The target is a carboxymuconolactone decarboxylase family protein from Pseudomonadota. Its binding site is mostly helical, a surface of aromatic and aliphatic side chains interspersed with polar ones. The binder is a 63-residue minibinder that meets it with two helices. All structures and effects on binding described here are computed, not measured.

Target sequence: MTQRIEYQKQSPELFNKFVEFSTALRHSAIEESIHDLVNIRASQINGCAFCLDMHVKEATIHGERPLRLHHIAIWRESTLFVPRERAALA

Starting binder sequence: SYKLIVKLIIFQNSIQHMMFRAAAKIRKKKKDDDDDDEEDVEELIKALAKALTGAEEILKMLN

In silico complex, binder last:
């Protein structure tokens, strides 16, 4: 059995709640590019390689610039982020 | 509230990470035979479900 299938069988309520919350959050007024930046930065801070892989790939599909991806970890000194983005990264 | 929604995105990311680690722990448990990990994983699952319920209520109040 794959890891995903086994998890769904063992914790169906948790999986369903996560999917429900994720869907509602994506329908918020916050634009897709902000979601991408925040998720990549959070993945770096958490040390989650699985999360980082997924979110960097998603951001790339959304047209994010490679240089901005490299700058996320050092956003404080970077000049590539506007105030709205910097507020989200803080 | 922009900043609060940003914090909810961060929260979602942390939950995803903990769910991934819990699943990896279940797979490792089948290999390593560590005796207490099953109860720890179950407590984590309950805590995550409760936290998600609270976060969803907050999000509904913002929308």
């Amino acid at each position: 059995m794959t890891q995903r299938i086994e998890y769904q069988k063992q914790s169906p309520e948790l999986f369903n709640k996560f999917v429900e919350f994720s869907t509602a959050l994506r329908h918020s007024a916050i634009e897709e590019s902000i979601h991408d930046l925040v998720n990549i930065r959070a993945s770096q801070i958490n040390g989650c390689a699985f999360c980082l892989d997924m979110h960097v790939k998603e951001a790339t599909i959304h047209g994010e610039r490679p240089l901005r991806l490299h700058h996320i970890a050092i956003w404080r000194e970077s000049t590539l982020f506007v105030p709205r983005e910097r507020a989200a990264l803080a | 509230s922009y900043k609060l929604i940003v914090k909810l995105i961060i929260f979602q990311n942390s939950i995803q990470h903990m769910m991934f680690r819990a699943a990896a722990k279940i797979r490792k448990k089948k290999k390593d035979d560590d005796d207490d990990d099953e109860e720890d994983v179950e407590e984590l699952i309950k805590a995550l479900a409760k936290a998600l319920t609270g976060a969803e209520e907050i999000l509904k109040m913002l929308n």

Each variant mutates the working design, the best binder so far, and is compared with it.

The first variant is Asn13Thr/Met19Leu/Ile26Leu/Leu59Phe, and its predicted affinity is far lower. The binder's Asn13 hydrogen-bonds to target Asn39, Ser43, Asn46 and His55, whereas the shorter threonine keeps only Asn39 as a partner. Leu19 also loses target Phe15, and Phe59 loses target Phe21. The thinned polar network is a plausible cause, though the four mutations cannot be separated.

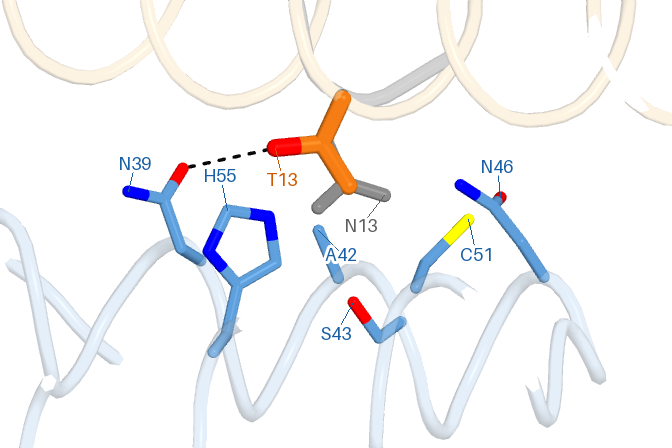
Asn13Thr near target Asn39, Ser43, Asn46 and His55, with the old side chain gray, the new one orange and target residues blue. In every panel, a dashed line is a polar contact in that particular model; the text goes by what most predictions agree on, which may be fewer bonds.

Tyr2Lys/Phe11Ala/Ser14Leu/Ala55Ile also has much lower predicted affinity. No reliable binding arrangement emerges, so only the old contacts can be read. In the first helix, Tyr2 rests against target Ile30, Ile34, Arg84 and Ala88, Phe11 touches target Phe21, and Ser14 hydrogen-bonds to target Asn46. A lysine beside the target's arginine may be unwelcome.

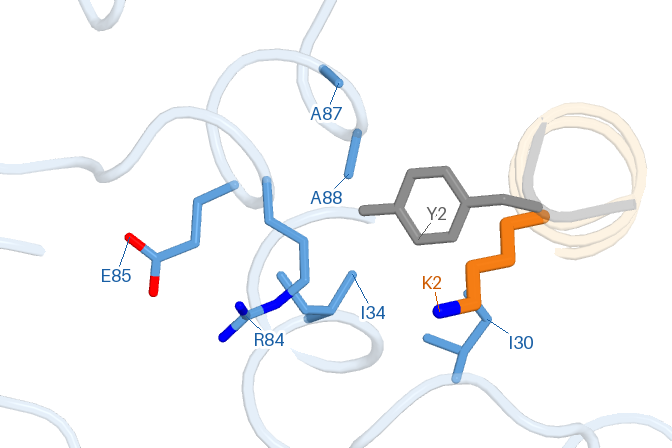
Tyr2Lys with target Ile30, Ile34, Arg84 and Ala88.

With Gln12Asn/Ala55Tyr, predicted affinity is lower. Asn12 keeps the glutamine's hydrogen bond to target Ser22. On the second helix, Tyr55 spreads beyond target Phe21 to Leu14, Lys17 and Phe18, while the binder's Leu52 loses those last two. The large ring may simply displace its neighbor.

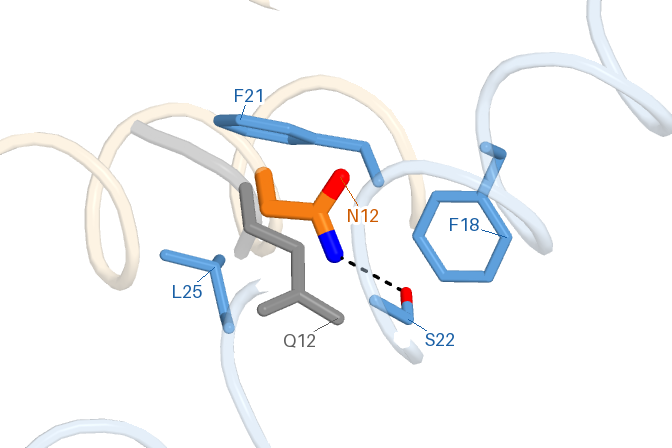
Gln12Asn among target Phe18, Phe21, Ser22 and Leu25.

Gln12Lys/Ala49Met gives higher predicted affinity and becomes the working design. Lysine's long hydrocarbon stem keeps the contacts with target Phe18, Phe21, Ser22 and Leu25, while the hydrogen bond moves from Ser22 to Asn39. On the second helix, Met49 lies against target Glu13, Leu14 and Lys17, a patch that alanine only grazes. Either mutation could supply the gain.

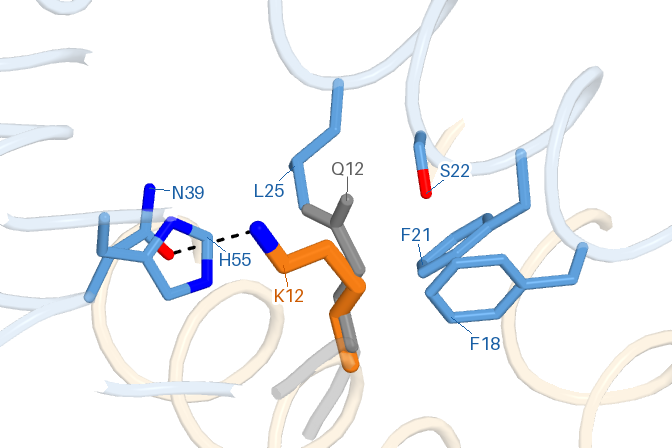
Gln12Lys with target Phe18, Phe21, Ser22, Leu25 and Asn39.

Predicted affinity drops with Lys29Glu/Leu48Ile. Binder position 29 gives up only a glancing contact with target Arg4, and isoleucine meets target Leu14 just as leucine does. The contacts do not explain the decline.

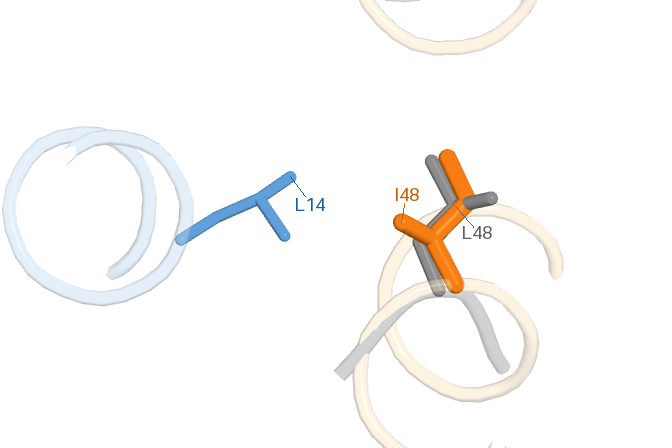
Leu48Ile beside target Leu14.

Leu8Tyr/Glu38Asp lowers predicted affinity as well. The binder's Leu8 touches both Phe21 and Leu25 of the target, but tyrosine retains only Phe21. Asp38, one carbon shorter than glutamate, no longer holds target Tyr7. A few contacts appear elsewhere, apparently without making up the difference.

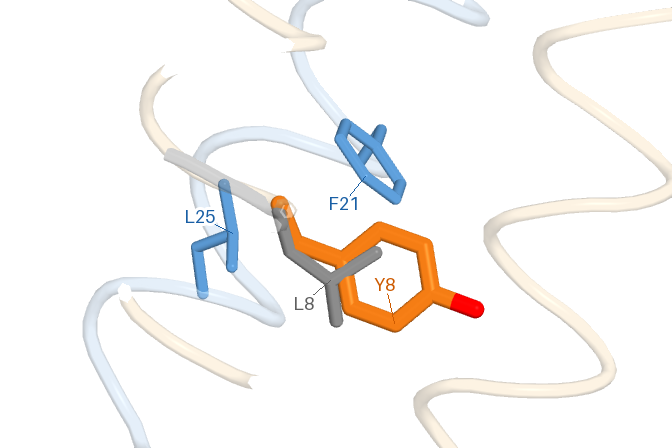
Leu8Tyr with target Phe21 and Leu25.

For Ile10Met/Leu52Trp, predicted affinity is far lower. Met10 sits more fully against target Val38 and Ala42, and Trp52 keeps leucine's partners, target Lys17, Phe18 and Phe21. Yet the binder's Lys12, Met19 and Met49 each lose a contact, suggesting that the bulky tryptophan disturbs the surrounding fit.

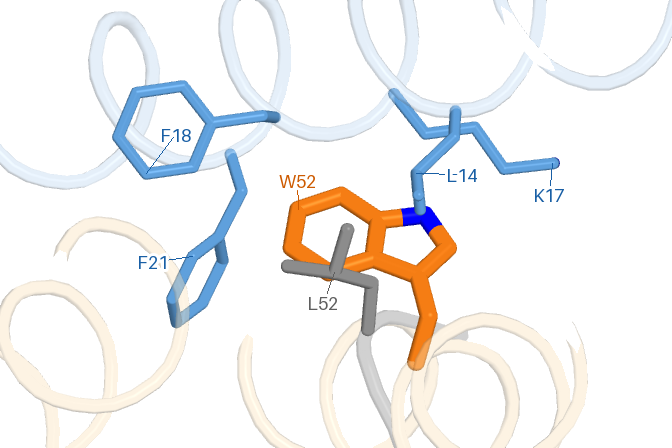
Leu52Trp with target Leu14, Lys17, Phe18 and Phe21.

Glu42Tyr/Met49Ile leaves predicted affinity about the same, so the working design stays. Tyr42 keeps target Tyr7 and adds Gln10, while Ile49 holds target Glu13 and Leu14 but loses Lys17. Position 49 seems to tolerate another hydrophobic residue, unless the two mutations offset each other.

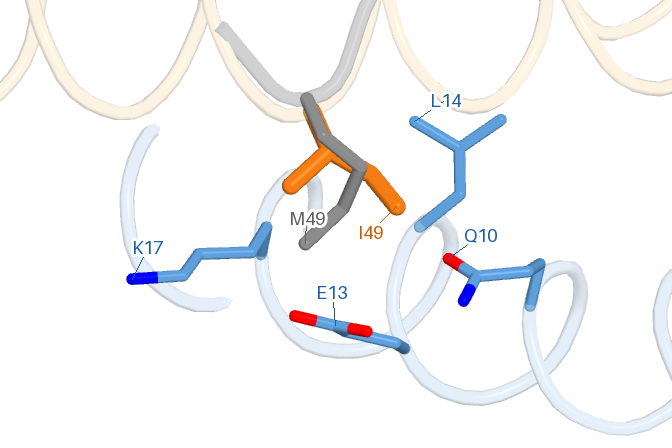
Met49Ile near target Gln10, Glu13, Leu14 and Lys17.

Ile9Val/Lys12Val/Leu52Glu/Leu59Phe sends predicted affinity far lower, and the binder's placement becomes too uncertain to assign new contacts. The valines shorten two side chains that lie against target Leu25, among other residues. Glu52 puts a charge where leucine covers target Phe18 and Phe21. Any of these could undermine the hydrophobic center of the interface.

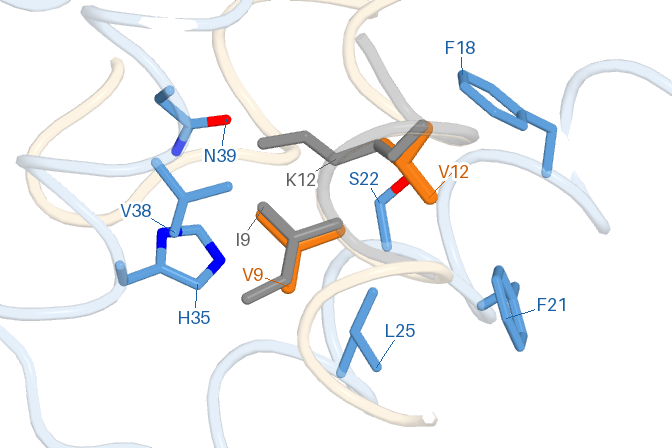
Lys12Val and Ile9Val with target Phe18, Phe21, Leu25, His35, Val38 and Asn39.

Lys12Leu/Met49Glu likewise has much lower predicted affinity. Leu12 cannot hydrogen-bond to target Asn39 and also loses Leu25. Glu49 still touches target Leu14 but places a negative charge near target Glu13. Repulsion and the missing polar tip are both likely costs, despite extra hydrogen bonds from the binder's Asn13.

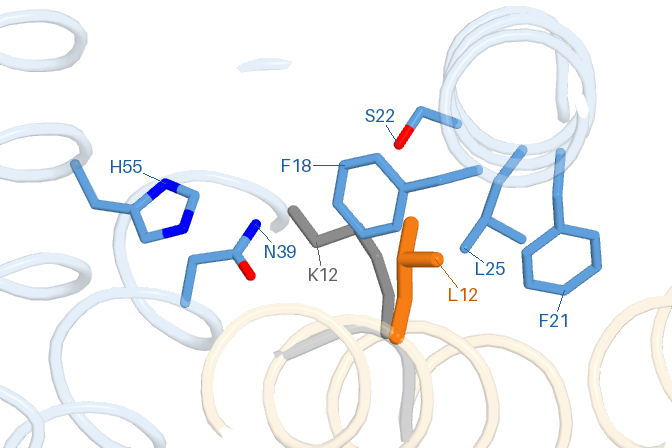
Lys12Leu with target Phe18, Phe21, Ser22, Leu25 and Asn39.

Predicted affinity is higher for Tyr2Phe/Ile10Tyr/Ile26Leu/Glu56Met, which takes over as the working design. Phe2 keeps tyrosine's packing without its hydrogen bond to the target Arg84 backbone, and Leu26 has no lasting contact. Where isoleucine only brushes the surface, Tyr10 lies against target Val38, Arg41 and Ala42 and hydrogen-bonds to the Ala88 backbone.

Met56 gives up a salt bridge to target Lys17 but removes a negative charge near Glu20, settling against Glu20, Phe21 and Ala24. Positions 10 and 56 look like the best explanations, although neither is tested alone.

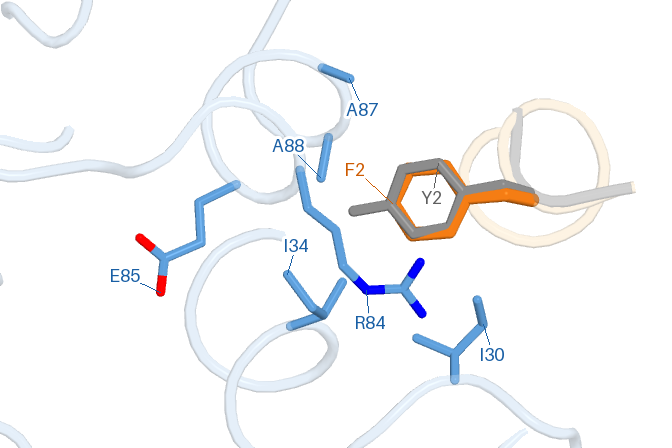
Tyr2Phe with target Ile30, Ile34, Arg84 and Ala88.

Lys3Arg/Ala23Leu makes little difference to predicted affinity and is not kept. Arginine preserves lysine's hydrogen bond to the target Ala87 backbone, and binder position 23 has no persistent target contact with either side chain.

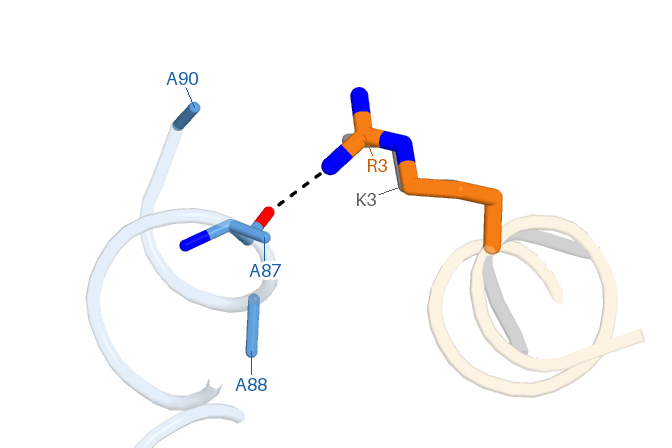
Lys3Arg near target Ala87, Ala88 and Ala90.

With Lys3Arg/Phe20Met, predicted affinity again holds about level, and the working design stands. This time Arg3 only skims target Ala87, so that hydrogen bond may matter little. Met20 keeps target Phe50 and adds Cys48, suggesting that a flexible hydrophobic chain can replace the ring.

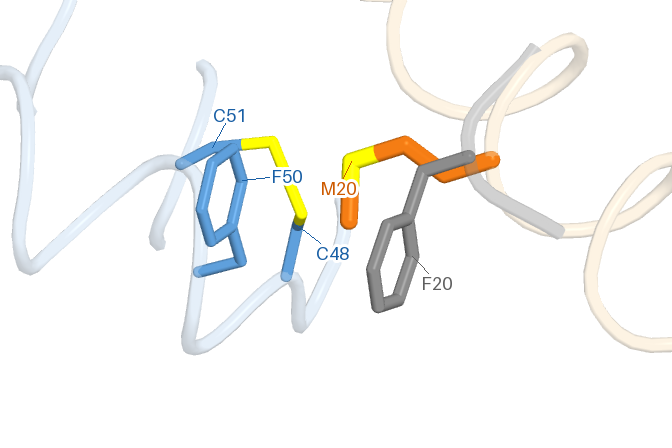
Phe20Met beside target Cys48, Phe50 and Cys51.

Phe2Gln/Phe20Ser/Glu38Leu/Ala55Val has lower predicted affinity. Gln2 gains hydrogen bonds to target Arg84 but loses Ile34 and Ala88. Ser20 hardly reaches target Phe50, Leu38 lets go of target Tyr7, and Val55 stays on target Phe21. The new polar bonds apparently cannot repay the lost packing.

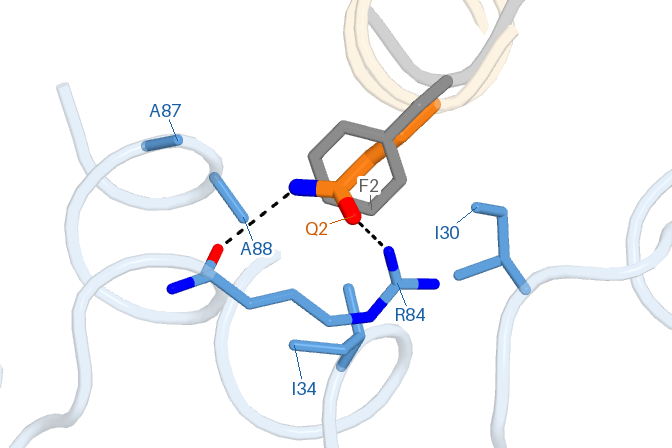
Phe2Gln with target Ile30, Ile34, Arg84 and Ala88.

Lys30Arg/Ile45Val leaves predicted affinity essentially unchanged and is not adopted. Binder position 30 makes no stable target contact, and the smaller Val45 still reaches target Leu14.

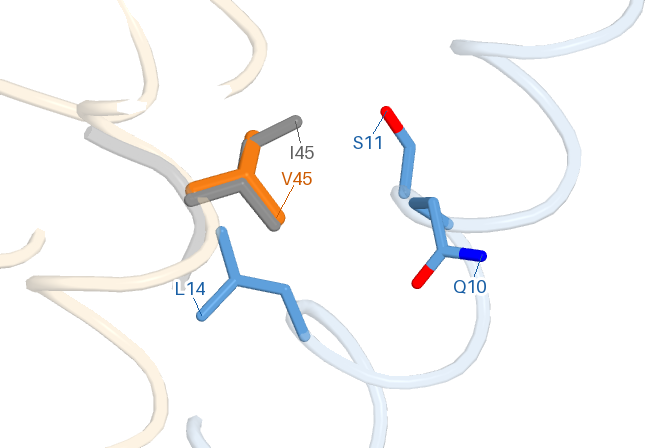
Ile45Val near target Gln10, Ser11 and Leu14.

For Phe2Tyr/Lys12Arg/Ala23Glu/Asp32Asn, predicted affinity is about the same, so nothing is carried forward. Tyr2 regains the bond to the target Arg84 backbone but loses Ala88. Arg12 packs like lysine while hydrogen-bonding to target Ser22 instead of Asn39, so the exact partner may be unimportant. Glu23 picks up target Tyr7 as the binder's Glu38 and Glu42 release it, and loop residue 32 stays clear of the target.

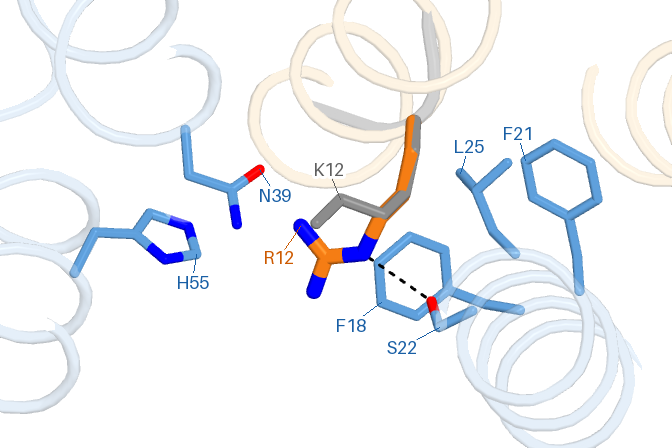
Lys12Arg with target Phe18, Phe21, Ser22, Leu25 and Asn39.

The best design overall is therefore the starting binder with Tyr2Phe/Ile10Tyr/Gln12Lys/Ile26Leu/Ala49Met/Glu56Met. Its interface is modelled with confidence, and its predicted affinity is far higher than at the start.

Final binder sequence: SFKLIVKLIYFKNSIQHMMFRAAAKLRKKKKDDDDDDEEDVEELIKALMKALTGAMEILKMLN

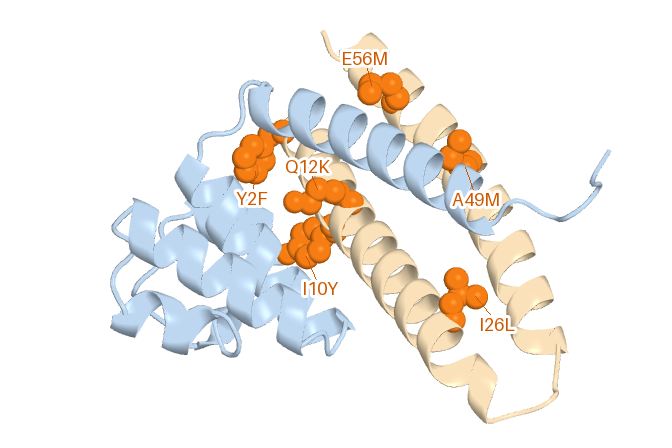
The whole final complex, with the target pale blue, the binder pale orange and side chains that differ from the start shown as orange spheres.

Because mutations always come in groups, the lessons for individual positions are inferences. The predictions favor close hydrophobic coverage of target Leu14, Phe18, Phe21 and Leu25, supplied by binder Leu8, Ile9, Met19, Leu48, Leu52 and Leu59. They also favor methionine or isoleucine at binder position 49 and methionine at 56, beside the target's acidic Glu13 and Glu20.

Along the first helix, the preferred pattern is an aromatic ring at position 2 for target Ile30 and Ile34, tyrosine at 10 for target Val38, Arg41 and Ala42, and phenylalanine or methionine at 20 for target Phe50. Position 12 suits lysine or arginine, with a long stem for packing and a tip for hydrogen bonding, while Asn13 serves the polar patch around target Asn39 and His55.

The predictions argue against negative charges near the target's glutamates, short or purely hydrophobic residues at binder position 12, polar replacements for the rings at 2 and 20, and bulky aromatics at 8, 52, 55 and 59, where smaller side chains already fit.